Edits to a minibinder against a DUF2141 domain-containing protein

A leucine in a loop of the target, a DUF2141 domain-containing protein from Bacteroidota, lay against several side chains of the starting design, a 65-residue minibinder with three helices. All structures and binding effects described here were computed and have not been tested by experiment.

Target sequence: MKTAGLIALCVLLLSFTMDHPKIRIGLINIRNTMGVVRISVCASEDQFPYHPFRTYILTKDSLRDGNLQTTITDLDPGTYAISLLDDENNSGGMDYNFLGIPQEGYGFANNVKPLLKCPDFKRCLVTLTDGENNLEMIVRYKN

Starting design: MWIADTLKEGNVKKMEMLARWLGYESKDEELAREVLKYLKENLKDHPNYDYFYSLFEKAYEKIRQ

Predicted starting complex, target first:
Amino acid sequence: MKTAGLIALCVLLLSFTMDHPKIRIGLINIRNTMGVVRISVCASEDQFPYHPFRTYILTKDSLRDGNLQTTITDLDPGTYAISLLDDENNSGGMDYNFLGIPQEGYGFANNVKPLLKCPDFKRCLVTLTDGENNLEMIVRYKN
Amino acid sequence: MWIADTLKEGNVKKMEMLARWLGYESKDEELAREVLKYLKENLKDHPNYDYFYSLFEKAYEKIRQ
């Protein structure tokens, strides 16, 4: 009894110190295999969308029918603004023409569709929990 | 960085090119409505307001054909 109780306590303590939730992100409507997808995570409005504290680079090797998936395992529970760039020429940032029209794919959490400008930070917030986290993000193109 | 910057600038040639792109290439009806709303709310005192509005109104109607 005492030996089993001690082992159970040790397992519980290890669980509390090592647990990052899994965050499954499904991307849809990616138009080609060129370049990489950059997923940006922001914790505050002044970071959004250009100064993320975390960026995940996703290659397109597994692209199938416009769909790509990734799992993030190193992000604490919390509320974040999440955006993406389909960086087709691997420039590191969104390309715009002289009219201000985005030349590459973009997406925002909650599938906010920007029309004239970048969406407000608060519209792009998702809350990630210790439980199951599944996000779906639509990639959009204006060109 | 964004289409709103082009609208705020109010450059005649850029507005003409943006309206053409909107009506012939983008064909995004929701975007066209948002441009018209932006013009009414932000550029109503611009000396070329009536011309700009007509450009984007024609683009909107082209999309709806």

That leucine, L116, shared one target loop with K113, L115 and K117. Another loop presented Y96, F98, L99, G100 and I101, and K142 lay near the end of the chain. Each mutant was made from the current lead, initially the starting design, and compared with it. Edited positions always refer to the binder.

The first mutant combined A to Y at position 4 with D to Q at position 28. A4 had touched target L116 and shared a backbone hydrogen bond with it, while D28 had formed a salt bridge with target K113. Given these edits, the mutant was expected to roughly equal the current lead in binding. Y4 kept both contacts and reached target K117, whereas Q28 only grazed the target. A gain and a loss may have cancelled, or both may have been minor.

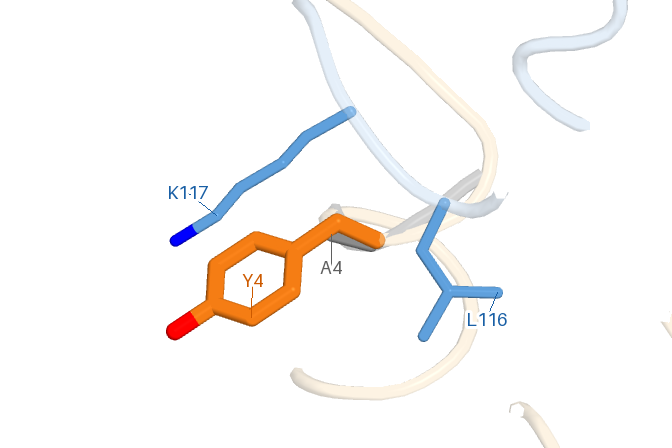
A to Y at position 4 beside target L116 and K117, with the old side chain gray, the new one orange and target residues blue. Only one of the repeated predictions is pictured each time, with dashes for its possible hydrogen bonds; only those that persist from model to model count as bonds in the text.

Next came I to G at position 3 with L to S at position 7. I3 had formed backbone hydrogen bonds with target G100 and L116 and touched I101, L116 and K142; L7 had rested on L116. The bottom line was much poorer predicted binding. No reliable binding arrangement emerged, plausibly because two large hydrophobic side chains had been removed together.

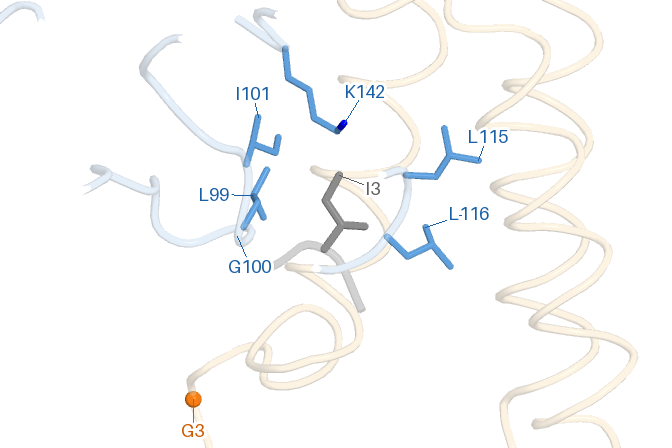
I to G at position 3, overlaid on the earlier design's pose, near target G100, I101, L116 and K142.

L to Q at position 7 replaced that leucine alone. Relative to the current lead, it greatly weakened the predicted association. Q7 scarcely reached target L116, suggesting that a polar amide could not substitute for leucine-against-leucine packing.

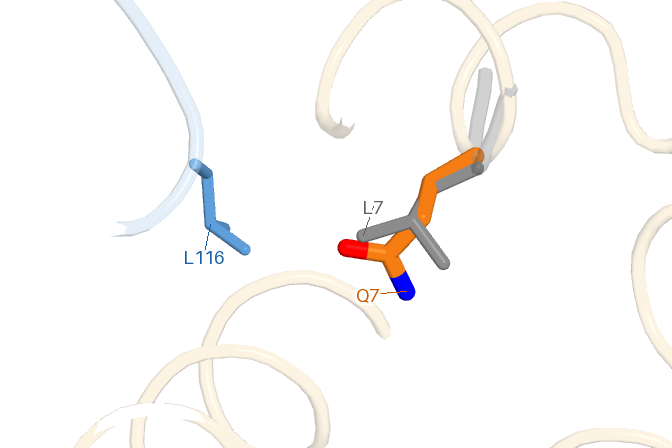
L to Q at position 7 beside target L116.

I to Y at position 3 was paired with W to M at position 21. Both original residues had contacted target I101 and K142. The mutant was expected to fall far short of the current lead, and it could not be placed with confidence. Tyrosine may have crowded the space between the target loops, or methionine may have covered too little surface.

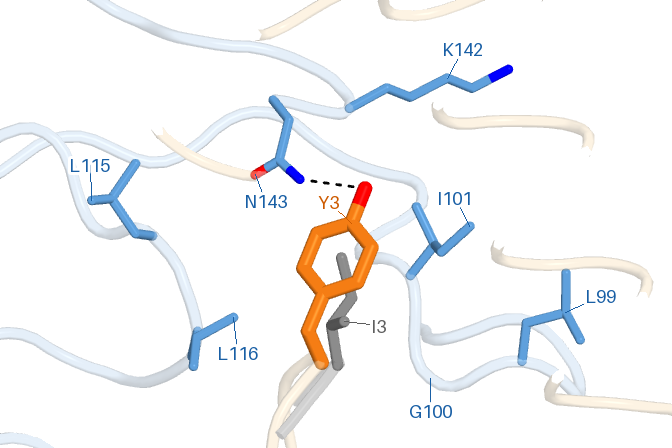
I to Y at position 3 among target G100, I101, L116 and K142.

A to P at position 4 changed a residue whose backbone bonded to target L116. The result was poorer predicted binding. P4 touched target L116 and K117 but lost the hydrogen bond, as proline has no backbone NH to donate. Neighboring binder I3 also lost its contacts with target G100, I101 and K142, which suggested that the segment had shifted.

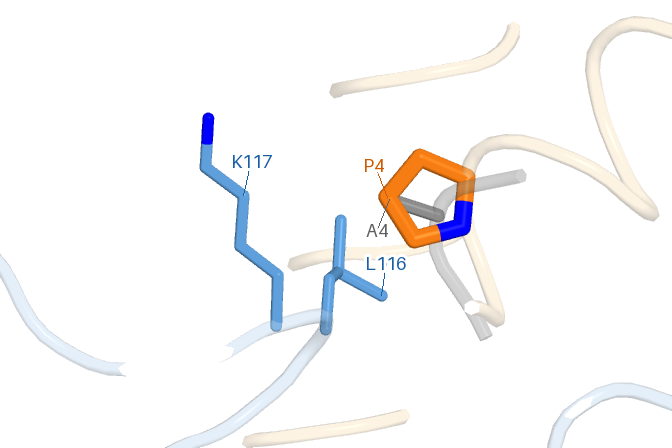
A to P at position 4 beside target L116 and K117.

E to R at position 30 replaced a glutamate that paired with target K113 and lay against L115. This weakened the modelled association relative to the current lead. R30 still touched L115, but the salt bridge was gone, and a positive charge near the lysine was probably unfavorable.

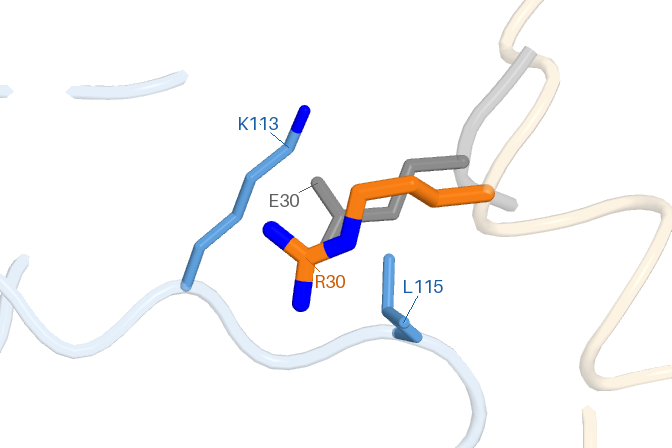
E to R at position 30 near target K113 and L115.

Another mutant carried L to G at position 7, where the leucine met target L116. It was expected to bind far less well than the current lead, and no dependable complex was obtained. Glycine offered no side chain for packing and may also have loosened the first helix.

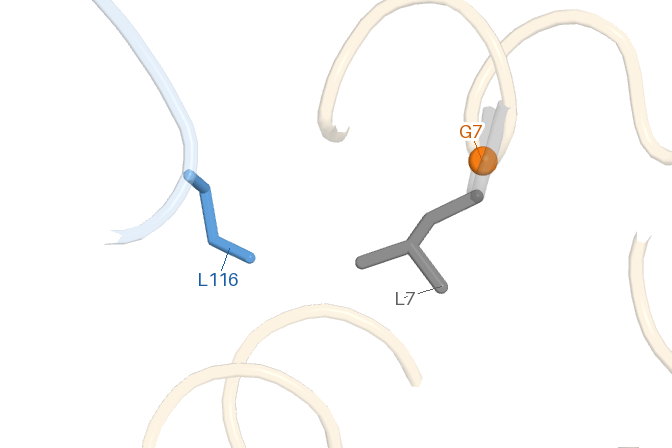
L to G at position 7 beside target L116.

K to L at position 14 came with E to F at position 34. K14 had lain against target F98 and L99, and E34 against target L115 and L116. Predicted binding was poorer. Both new residues kept those partners, while binder M1 lost contact with target Y96. The contacts gave no clear reason for the decline.

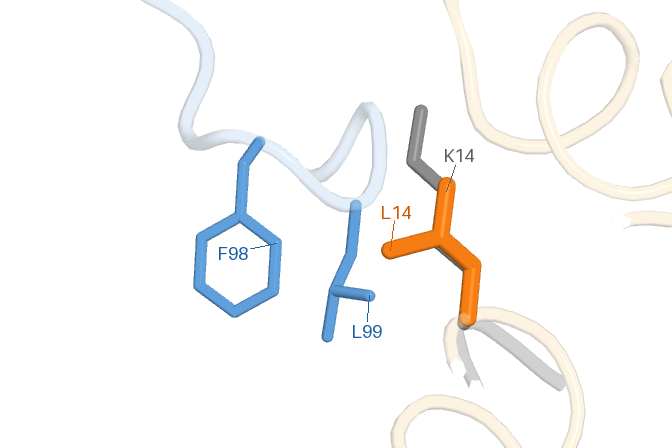
K to L at position 14 beside target F98 and L99.

D to M at position 28 and E to A at position 30 replaced the two acids paired with target K113. Relative to the current lead, they sharply weakened the computed association, leaving the binder without a reliable position. The likely cause was the loss of both charge partners for that lysine.

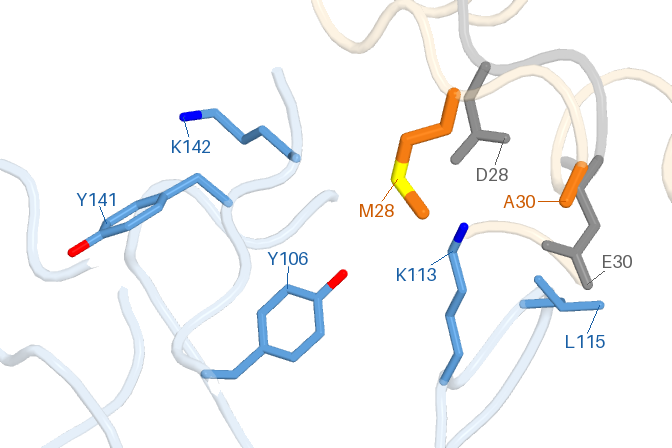
D to M at position 28 and E to A at position 30 near target K113 and L115.

E to Y at position 34 altered only the glutamate lying against target L115 and L116. The mutant was expected to fall short of the current lead. Y34 touched both leucines, and binder M1 again lost target Y96. As with phenylalanine, an aromatic ring may have fitted less well than the flexible glutamate, though the contacts did not establish this.

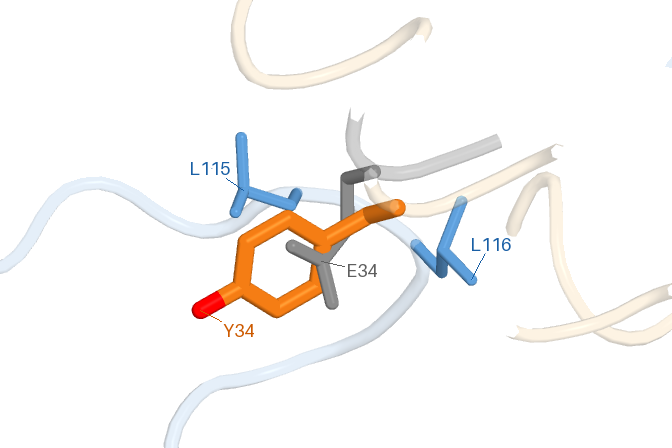
E to Y at position 34 beside target L115 and L116.

A to E at position 4 was combined with K to I at position 14, at the contacts with target L116 and with target F98 and L99, respectively. Overall, predicted binding was about unaffected. E4 kept the backbone bond and added a salt bridge to target K117, while I14 touched only F98. The new charge pair may have been too exposed to matter, or been offset at position 14.

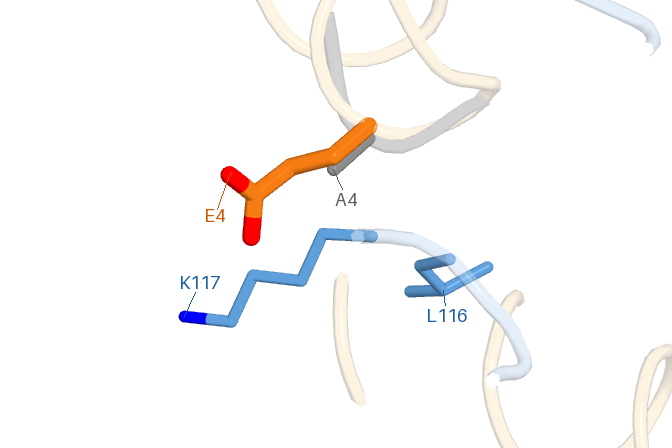
A to E at position 4 beside target L116 and K117.

D to Q at position 28 was then paired with E to L at position 34, replacing one partner of target K113 and one of target L115 and L116. The modelled association was much weaker than that of the current lead. Q28 lost the salt bridge, and L34 still touched both leucines. Because Q28 had been tolerated alongside Y4, suspicion fell on L34 or on the combined loss of two acids.

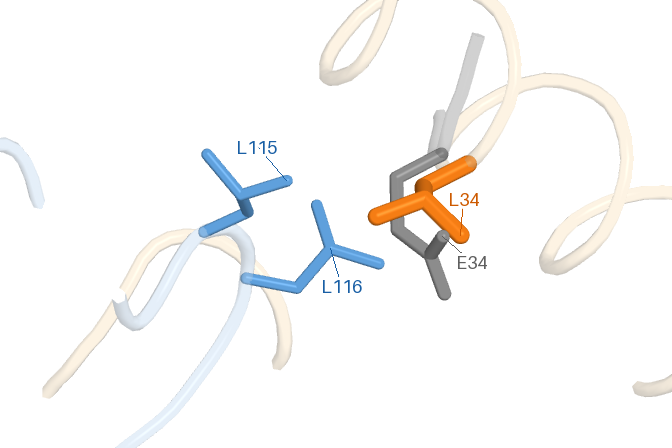
E to L at position 34 beside target L115 and L116.

L to Q at position 18 changed a leucine resting on target I101. The mutant was expected to bind far more weakly than the current lead. Q18 left I101 to touch target L99 and hydrogen bond to its backbone. That bond apparently did not compensate for the lost hydrophobic packing.

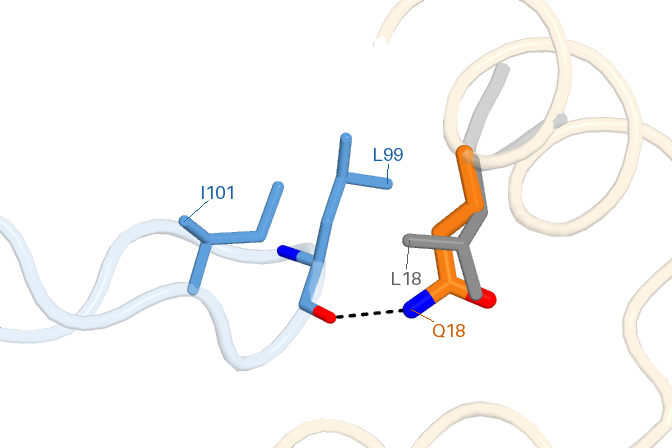
L to Q at position 18 near target L99 and I101.

L to A at position 7 shortened the side chain facing target L116. The outcome was poorer predicted binding. A7 made no lasting target contact, although binder L31 now reached L116. The loss was smaller than with glutamine or glycine, perhaps because alanine was both nonpolar and favorable for a helix.

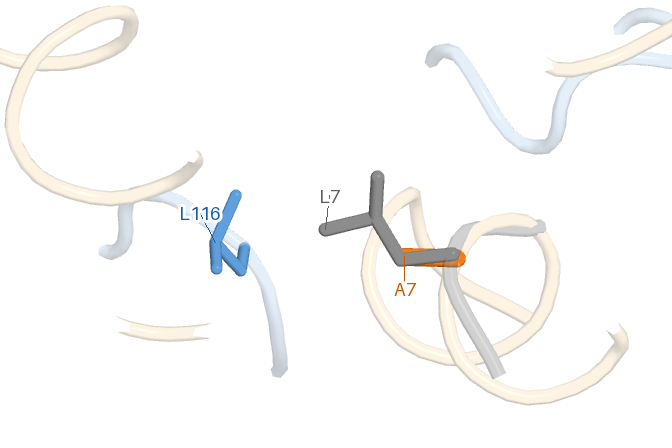
L to A at position 7 beside target L116.

M to V at position 17 replaced a methionine lying across target F98 and L99. It left the predicted association essentially unaltered. V17 touched only L99, which binder L18 now also reached, so contact with F98 from this position seemed dispensable.

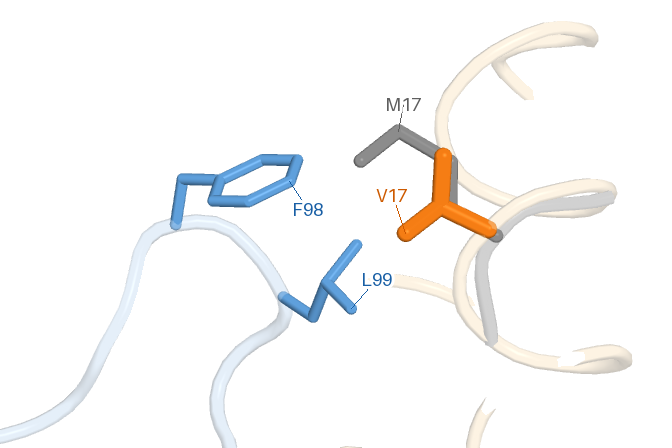
M to V at position 17 beside target F98 and L99.

S to N at position 26 changed a second-helix residue with no persistent target contact. Given this edit, the mutant was expected to surpass the current lead in binding. N26 formed a hydrogen bond to the backbone of target K142, probably because its longer side chain spanned a gap that serine could not. This mutant became the current lead, the first edit to be carried forward.

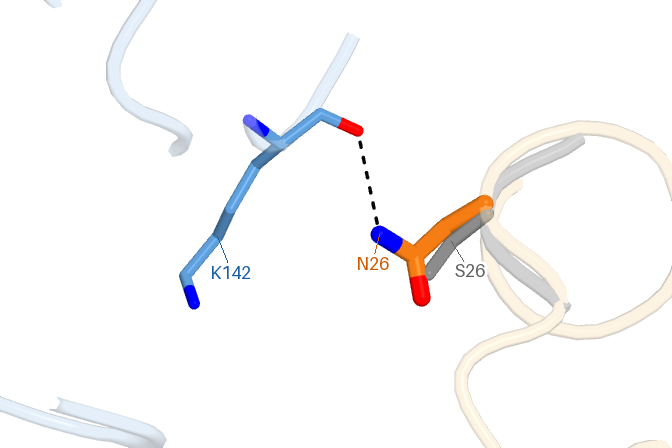
S to N at position 26 beside target K142.

On that background, L to N at position 18 was joined by D to Y at position 28. L18 had touched target I101, and D28 had paired with target K113. Predicted binding was far poorer, with no trustworthy placement. A polar residue at 18 had already fared badly, but the lost acid may also have contributed.

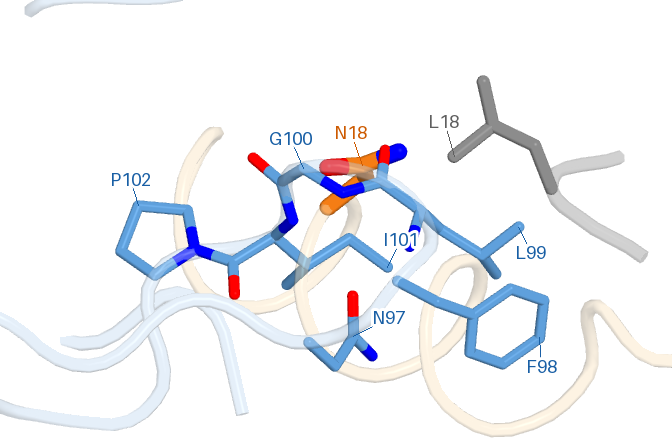
L to N at position 18, overlaid on the earlier design's pose, near target L99 and I101.

W to E at position 2 was combined with M to K at position 17. In the current lead, W2 had hydrogen bonded to target Y50 and Y96 and touched Y96, P102, P114, L116, K117 and C118; M17 had lain on target F98 and L99. The edits strengthened the predicted association. E2 touched Y96 and K117 and hydrogen bonded to the C118 backbone, K17 kept both partners, and binder L31 gained target K142. An acid may have suited this lysine-rich site, but neither edit was tested alone. Both were carried forward with N26 in the new current lead.

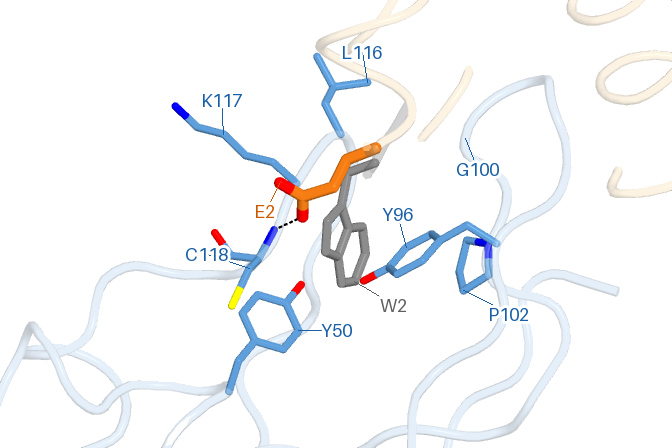
W to E at position 2 near target Y50, Y96, K117 and C118.

I to Q at position 3 changed the residue bridging target G100, I101, L116 and K142. The mutant was expected to fall far short of the current lead, and no well-defined complex resulted. Like the earlier mutants with glycine or tyrosine here, it suggested a need for a hydrophobic side chain of about isoleucine's size.

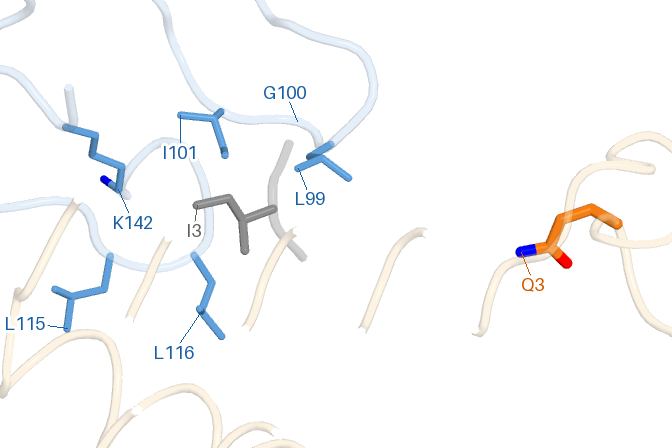
I to Q at position 3, overlaid on the earlier design's pose, among target G100, I101, L116 and K142.

The best design overall therefore carried W to E at position 2, M to K at position 17 and S to N at position 26. It was predicted to bind better than the starting design, with a confidently modelled interface.

Final design: MEIADTLKEGNVKKMEKLARWLGYENKDEELAREVLKYLKENLKDHPNYDYFYSLFEKAYEKIRQ

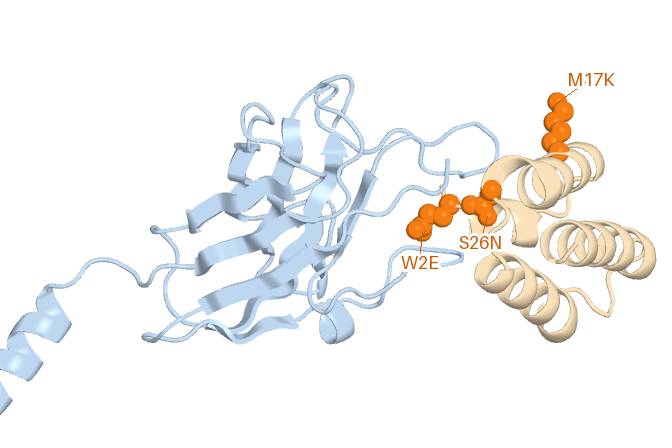
The final complex, with the target pale blue, the binder pale orange and side chains that differ from the start as orange spheres.

Taken together, the predictions favored aliphatic side chains at the center of the interface: binder I3 between the target loops, L7 against target L116 and L18 against target I101. Backbone hydrogen bonds from positions 3 and 4 accompanied this packing, and W21, never edited alone, covered target I101 and K142. Around that center, the predictions favored acids near target K113, particularly E30, along with E34 beside target L115 and L116, N26 reaching the target K142 backbone, and E2 together with K17. Position 17 also accepted valine, and position 4 accepted tyrosine or glutamate in paired edits. They disfavored polar or very small residues at the center, proline at 4, a positive charge at 30, and aromatic or leucine replacements at 34.